# Minibinder design against a nucleotidyltransferase substrate binding protein

The target is a nucleotidyltransferase substrate binding protein from an unclassified Endozoicomonas.

Target sequence: MTPTPDDRWKQRFENYQNALAVLDSAVAAVQAAPEDILYRIALIQSFKFSWELGWKVMKDYLNYEGIEVQPSPRQVIKQAFQQQIISDGQLWIDMLEASTMSHAYDNQKAQQAAKAIQHRYHPALVALSDCFTGRVTP

Starting binder: MTFEELEKFLREIVEKVRNDEEAFKAFFKKFPKFKTEREQAVANALIFSLIMKDDEVFELLKKEIEEEYPDILEKVYKVFESED

This is the structural model for those sequences.
């Protein structure tokens, strides 16, 4: 079955939800074993992937609504905030910066990132999922 | 297959998935199930690193898992080798 334009954001949203489920598990794993380096790396990669899909779902949704936006994360976040898709624009900018930062060889930065993901970023990504779930079935 | 050949194969599969949302959905359904949450988390991180082209983290993961999960890429490959 070929997707229509109004189905494009919904298909990407489904993939976002699948990625977010993996992130949910990664958060639980780090909480259960906070000193496990492999769980920490997996959490960070799951976050980066979920974040990538999240801003692209927002981009696809805005396009579906007929709102023209430059296809960059920063511009999409700005427009998503203006459209009340997200409630904390600065938090999403912080996530953008975290998503581009290399944590591979700096254990302290990786630990700081893992804490921010658990306490600040993951809840925001869940909130985005809740937002779009309501828009799929108004 | 050598580790290098497995990596090359997986990168080719991932490239197809990155450009097609329906292929991506199918990819998630077929992703291998491992016996432990830890091996599953590592496998997920390897694949996400490939999808995102995060070579620095991919190489780090390879080094971290070399002794503990030496066959993890082969296990992932076997799930996808029947894909066309």
């Amino acid at each position: 079955m070929t997707p229509t334009p109004d189905d494009r954001w919904k298909q990407r949203f489904e993939n976002y939800q699948n990625a977010l489920a993996v992130l949910d598990s990664a958060v639980a794993a780090v909480q259960a074993a906070p000193e496990d380096i492999l769980y920490r790396i997996a959490l960070i990669q799951s976050f980066k992937f979920s974040w990538e899909l999240g801003w692209k779902v927002m981009k696809d949704y805005l396009n579906y609504e007929g709102i023209e936006v430059q296809p960059s994360p920063r511009q999409v976040i700005k427009q998503a905030f203006q459209q009340q898709i997200i409630s904390d624009g600065q938090l999403w900018i912080d996530m953008l910066e975290a998503s581009t930062m290399s944590h591979a060889y700096d254990n302290q930065k990786a630990q700081q990132a893992a804490k921010a993901i658990q306490h600040r970023y993951h809840p925001a990504l869940v909130a985005l999922s809740d937002c779009f779930t309501g828009r799929v079935t108004p | 297959m050598t580790f290098e050949e497995l990596e090359k194969f997986l990168r080719e599969i991932v490239e197809k998935v990155r450009n097609d949302e329906e292929a991506f959905k199918a990819f998630f359904k077929k992703f291998p199930k491992f016996k432990t949450e830890r091996e599953q988390a590592v496998a997920n991180a390897l694949i996400f690193s490939l999808i995102m082209k995060d070579d620095e983290v991919f190489e780090l993961l390879k080094k971290e898992i070399e002794e503990e999960y030496p066959d993890i890429l082969e296990k992932v490959y076997k799930v996808f080798e029947s894909e066309d």

All structures here are modeled, and every statement about binding is a prediction drawn from them, not a measurement.

## Trial 1: Glu21Asn/Glu37Leu/Leu61Lys/Glu64Arg

Q: The starting binder is the first template, meaning the best design so far. How do these replacements affect it?

A: Together they are predicted to diminish binding sharply, so the template stays. Binder Glu21, in helix 2, forms a salt bridge with target Arg12; neutral Asn21 keeps only a hydrogen bond to target Asn15. Binder Lys61 puts a charge against hydrophobic target Ile41, and binder Arg64 shifts from target Leu38 to Ile37. These changes may outweigh binder Leu37's new contact with target Ala29.

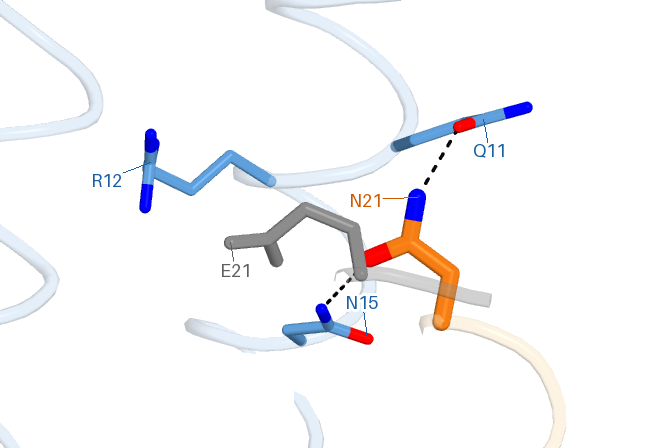
Glu21Asn beside target Gln11, Arg12 and Asn15, with the old side chain gray, the new one orange and target residues blue. These views use one predicted model apiece and draw its polar contacts as dashes; the discussion ignores those that don't recur across predictions.

## Trial 2: Phe24Ser/Arg38Lys/Ser49Arg/Leu60Trp

Q: What follows from these replacements across helices 2, 3 and 4?

A: The set is predicted to diminish binding greatly and is dropped. No reliable bound arrangement emerges, so explanations are tentative. Serine removes the binder ring lying against target Phe49, and lysine alters the partner of target Asp36. Binder Arg49 and Trp60 may crowd target Gln45 and Ile41, respectively.

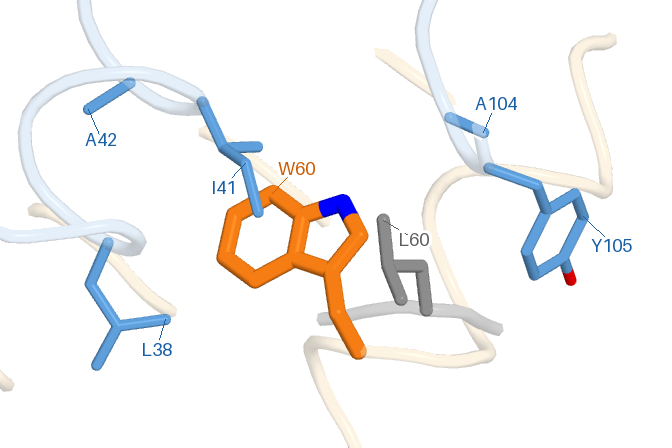
Leu60Trp, overlaid on the template's pose, with target Ile41, Ala104 and Tyr105.

## Trial 3: Glu21Gln/Glu37Asp/Glu56Lys/Leu61Tyr

Q: What happens when three binder glutamates and a leucine change?

A: Again the template stands, as the combination is predicted to diminish binding severely. The variant's placement is uncertain. Binder Gln21 lacks the charge that pairs with target Arg12, Lys56 replaces the glutamate hydrogen-bonded to target Ser102, and Tyr61 adds bulk near target Ile41. Any of these could contribute.

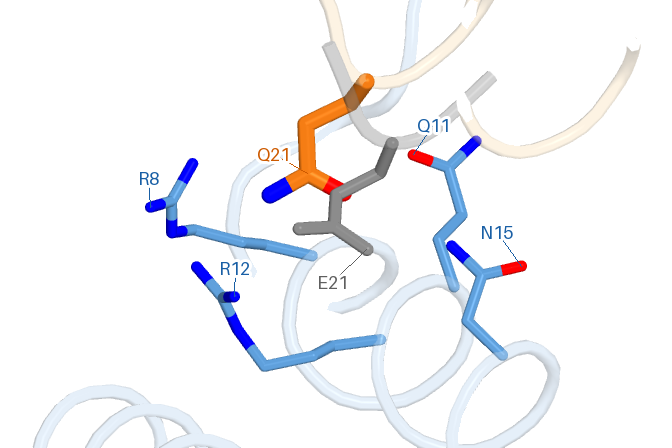
Glu21Gln, overlaid on the template's pose, with target Gln11, Arg12 and Asn15.

## Trial 4: Phe24His/Glu37Val/Asn44Ile/Phe48Tyr

Q: How does the binder fare with more polar rings and two branched side chains?

A: This variant is predicted to diminish binding and is set aside. Binder His24 adds a hydrogen bond to target Asn15, Val37 and Ile44 gain nonpolar contacts, and Tyr48 keeps its predecessor's neighbors. However, binder Glu21 loses its packing on target Arg12 and its backbone hydrogen bond to Asn15. Polar groups beside target Phe49 may also be costly to bury.

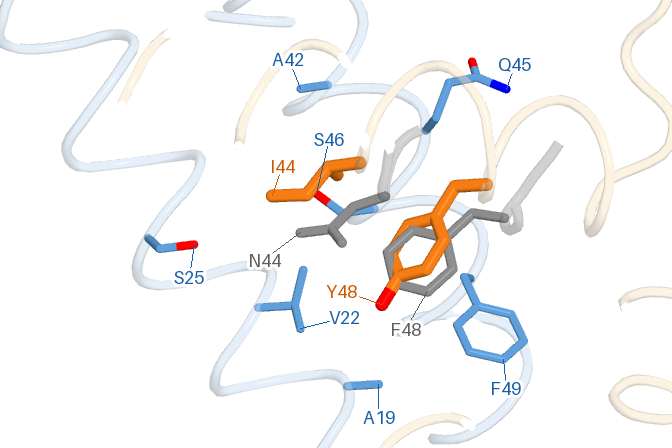
Phe48Tyr and Asn44Ile with target Val22, Ala42, Gln45, Ser46 and Phe49.

## Trial 5: Phe24Met/Glu37Ile/Met52Leu/Val57Thr

Q: What comes of making these replacements together?

A: They are predicted to boost binding, and the variant becomes the template. Flexible binder Met24 keeps the contacts with target Asn15 and Phe49 and reaches Leu53. Binder Ile37 rests against target Tyr39, which the glutamate only grazed. Binder Leu52 and Thr57 retain their partners, including target Gln45, though binder Asp54 loses its salt bridge to target Lys48. Better nonpolar fit is plausible, but no single replacement can be credited.

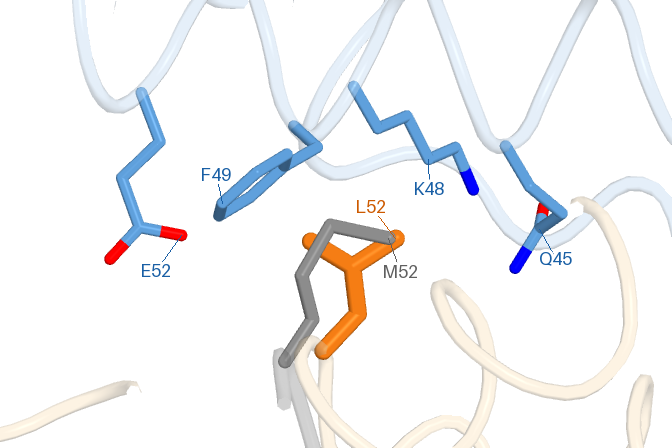
Met52Leu with target Gln45, Lys48, Phe49 and Glu52.

## Trial 6: Glu59Lys

Q: What does a charge reversal in binder helix 4 do?

A: Predicted binding is essentially unchanged, so Glu59 stays. Both side chains merely brush target Tyr105, suggesting that charge matters little at this edge. Binder Glu56 loses contact with target Ala104 without evident cost.

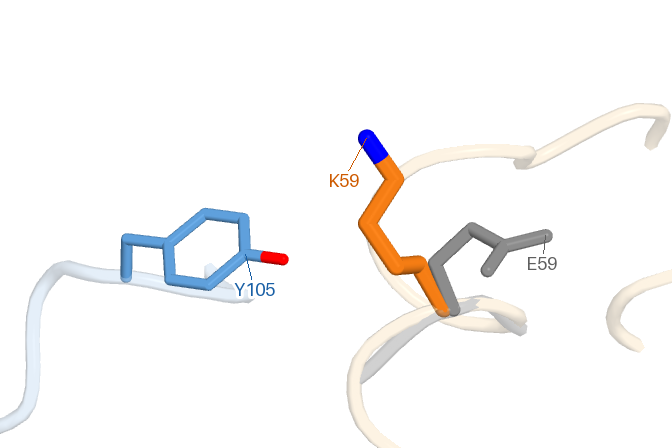
Glu59Lys beside target Tyr105.

## Trial 7: Ile51Trp

Q: What is the effect of a large ring at position 51 in helix 3?

A: The prediction hardly moves, and Ile51 is kept. The isoleucine touches target Phe49, while tryptophan also reaches Glu52 and Leu53. Binder Leu52 meanwhile loses touch with target Phe49, so the extra bulk may simply redistribute packing.

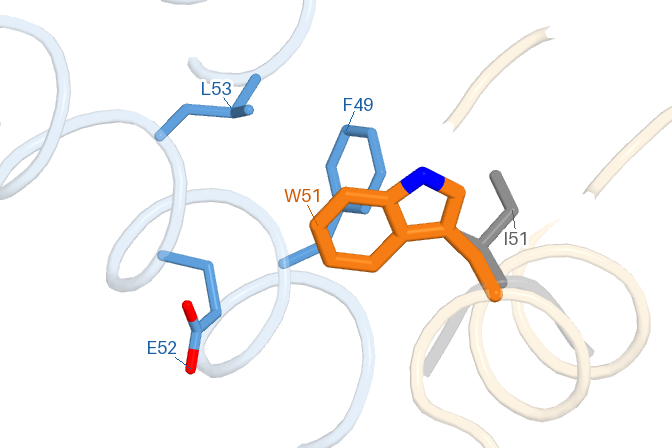
Ile51Trp with target Phe49, Glu52 and Leu53.

## Trial 8: Met24Leu

Q: How does leucine compare with methionine at binder position 24?

A: The two are predicted to bind about equally, and Met24 remains. Leucine meets the same target residues, Asn15, Phe49 and Leu53, although binder Leu52 slips off target Phe49. Either medium-sized hydrophobic side chain seems to suit this patch.

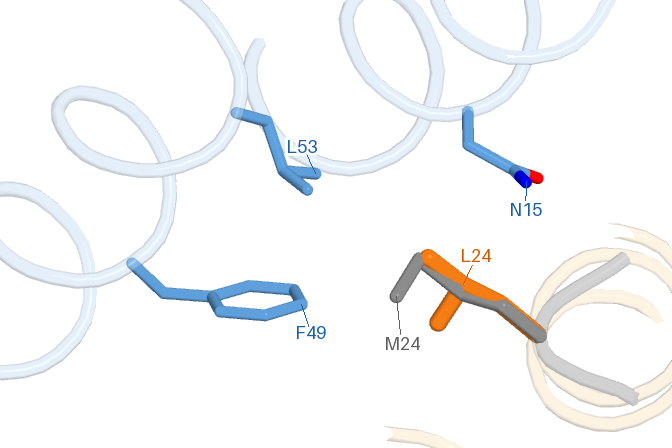
Met24Leu with target Asn15, Phe49 and Leu53.

## Trial 9: Ala41Trp

Q: What happens when this helix 3 alanine becomes tryptophan?

A: The replacement is predicted to diminish binding and is not kept. Binder Ala41 sits against target Tyr39, and tryptophan extends to Ala29 and Ala42 as well. Yet binder Ile37 loses target Tyr39, binder Val42 loses target Leu38, and binder Leu52 loses target Phe49. The ring probably displaces its neighbors where the helices fit closely.

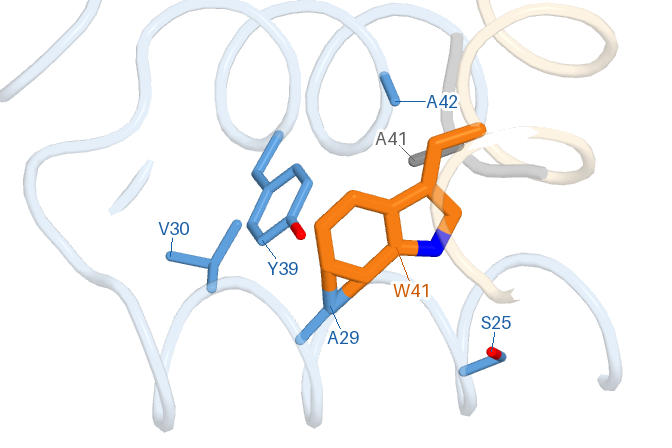
Ala41Trp with target Ala29, Tyr39 and Ala42.

## Trial 10: Asn44Ala

Q: What happens when this helix 3 asparagine becomes alanine?

A: Alanine is predicted to boost binding, giving a new template. Binder Asn44 lies against target Val22, whereas Ala44 only skims Val22 and Ser46. Binder Phe28 now contacts target Val22, binder Gln40 hydrogen-bonds to target Ser25, and binder Glu64 meets target Ile37. Some contacts lapse, including binder Met24 with target Leu53. Removing a polar amide from a nonpolar surface may let the helices settle better.

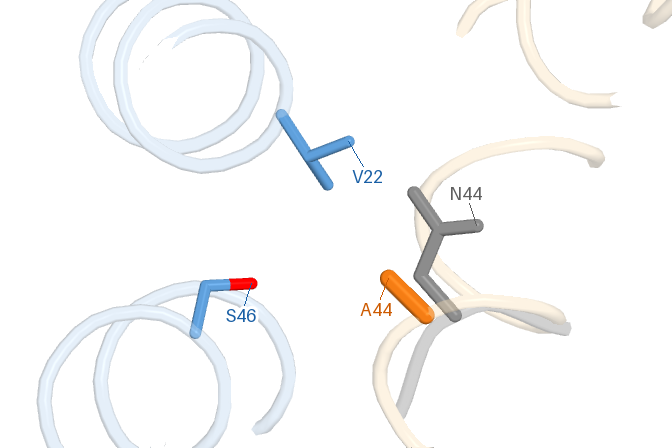
Asn44Ala with target Val22 and Ser46.

## Trial 11: Lys25Thr

Q: How does a short, neutral side chain perform at position 25 in helix 2?

A: Little changes in predicted binding, so Lys25 stays. Threonine gives up the salt bridge to target Glu14, keeps the backbone hydrogen bond to target Asn15 and adds another hydrogen bond to that residue. One polar interaction may offset the other.

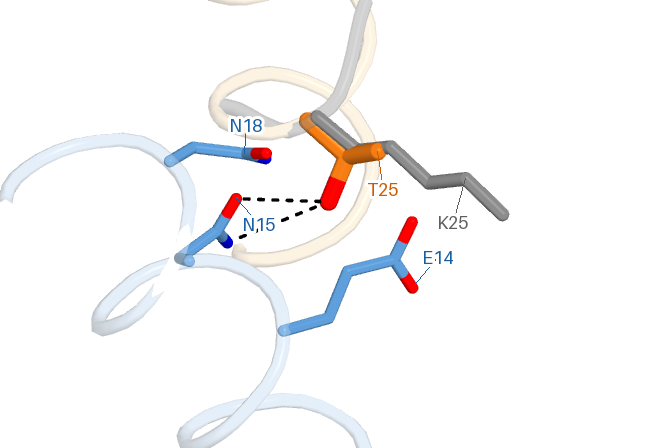
Lys25Thr with target Glu14, Asn15 and Asn18.

## Trial 12: Leu61Met

Q: What does methionine do at position 61 in helix 4?

A: It leaves predicted binding about level and is not adopted. Like leucine, it touches target Ile41, and it also reaches target Leu38, while binder Glu64 loses target Ile37. Both side chains appear to suit this hydrophobic surface.

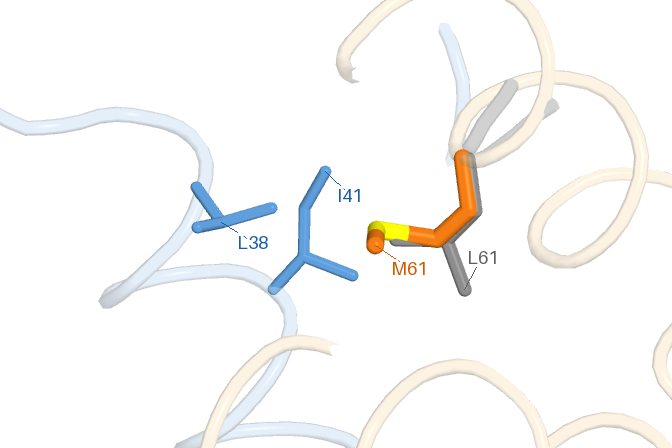
Leu61Met with target Leu38 and Ile41.

## Trial 13: Phe27Met/Phe31Leu/Arg38Lys/Gln40Met

Q: How do these replacements in helices 2 and 3 play out?

A: No appreciable change in binding is predicted, and the template holds. Binder position 27 has no persistent target contact either way. Binder Leu31 largely withdraws from target Val22, and Met40 loses the hydrogen bond to target Ser25. Binder Lys38 leaves target Leu38 but preserves the salt bridge to Asp36, suggesting that lysine alone does not explain trial 2. Restored contacts, binder Leu52 with target Phe49 and binder Asp54 with target Lys48, may compensate.

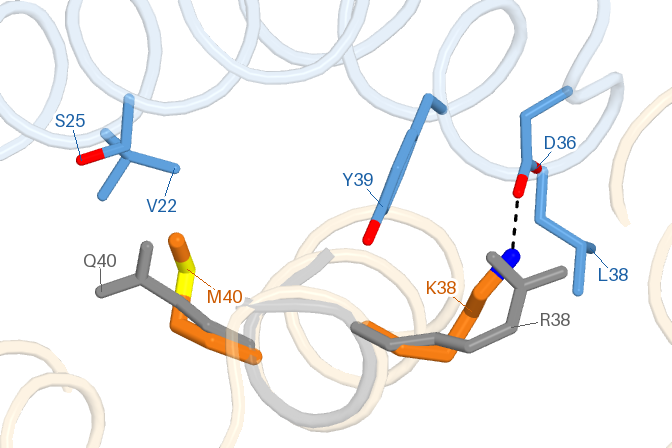
Arg38Lys and Gln40Met with target Val22, Ser25, Asp36, Leu38 and Tyr39.

## Trial 14: Leu60Lys

Q: What results from placing a charge at position 60 in helix 4?

A: Binding is predicted to stay much the same, and Leu60 is retained. Lysine keeps the contacts with target Ile41 and Ala104 and picks up target Tyr105, which binder Glu56 releases. Its hydrocarbon stem probably stands in for leucine while its tip stays solvated.

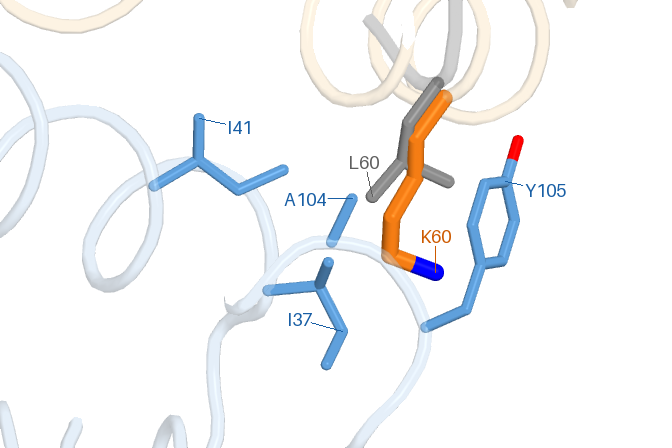
Leu60Lys with target Ile41, Ala104 and Tyr105.

## Trial 15: Ile51Leu

Q: How does moving the side chain's branch point affect binder position 51?

A: It makes no clear difference to predicted binding, so Ile51 stays. Both isomers touch target Phe49. Together with the tryptophan result, this suggests that the position accepts varied hydrophobic shapes.

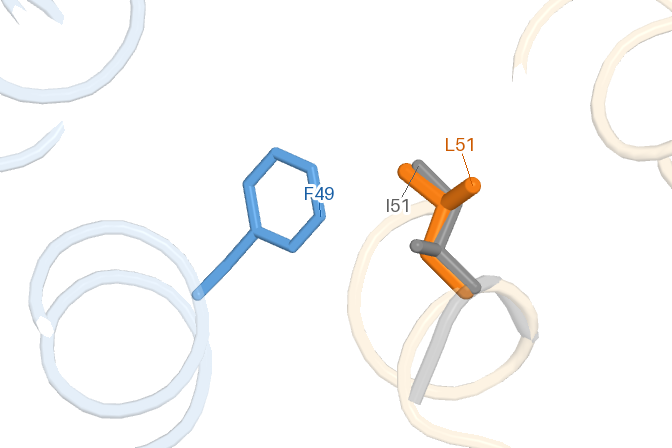
Ile51Leu beside target Phe49.

## Trial 16: Glu21Phe/Val42Met/Ala45Glu/Phe48Pro

Q: What follows from changing binder position 21 along with three positions in helix 3?

A: These replacements are predicted to diminish binding drastically and are discarded. With no dependable model of the complex, causes are conjectural. Binder Phe21 cannot form the salt bridge to target Arg12, and Glu45 brings bulk and charge toward target Ile41 and Ala42. Binder Pro48 removes the ring spanning target Val22, Gln45, Ser46 and Phe49, and may distort its own helix.

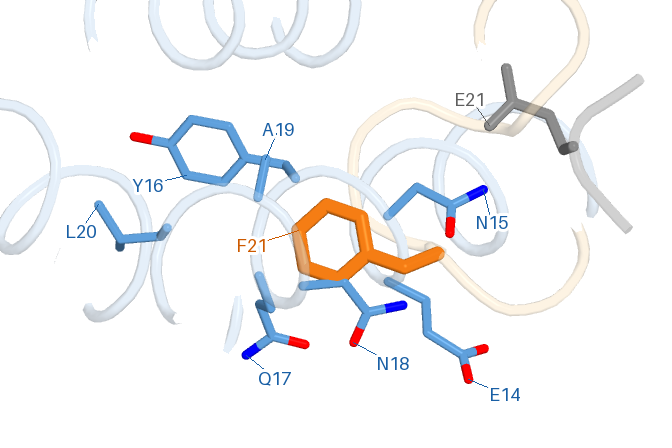
Glu21Phe, overlaid on the template's pose, with target Glu14, Asn15 and Asn18.

## The resulting design

The best design is the template from trial 10, carrying Phe24Met/Glu37Ile/Asn44Ala/Met52Leu/Val57Thr. Its interface is modeled with confidence, and these replacements are predicted to boost binding greatly over the start.

Final binder: MTFEELEKFLREIVEKVRNDEEAMKAFFKKFPKFKTIREQAVAAALIFSLILKDDETFELLKKEIEEEYPDILEKVYKVFESED

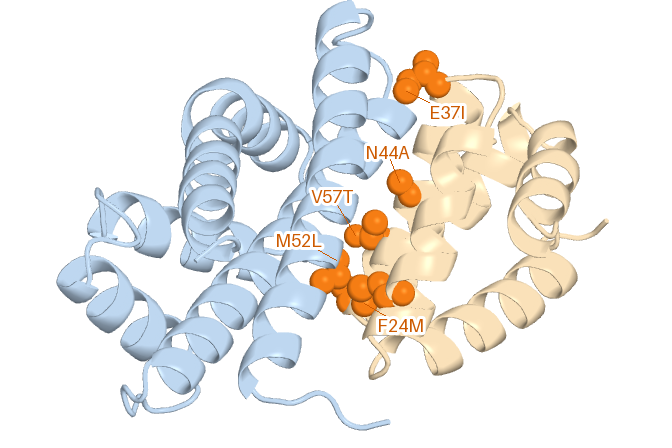
The final complex, with the target pale blue, the binder pale orange and side chains that differ from the start as orange spheres.

## What this target wants

The predictions favor a hydrophobic center. Binder Phe28 and Phe48 cover target Val22 and Phe49, supported by methionine or leucine at binder position 24 and a hydrophobic residue at 51. Binder Ile37 meets target Tyr39, while leucine or methionine at 61 covers target Ile41.

Small side chains are favored along the facing side of binder helix 3. Alanine is predicted to outperform tryptophan at 41 and asparagine at 44; Ala45 also fits closely, though it is never changed alone.

Polar contacts complete the modeled interface: binder Glu21 with target Arg12 and Asn15, a positive residue at binder position 38 with target Asp36, binder Ser49 and Asp54 with target Gln45, and binder Glu56 with target Ser102. Binder positions 25, 59 and 60 tolerate the charge changes tried.

The predictions argue against bulk at binder position 41. They also caution against replacing binder Glu21 or Phe48, since every such variant is predicted to bind less well, although each carries other replacements too.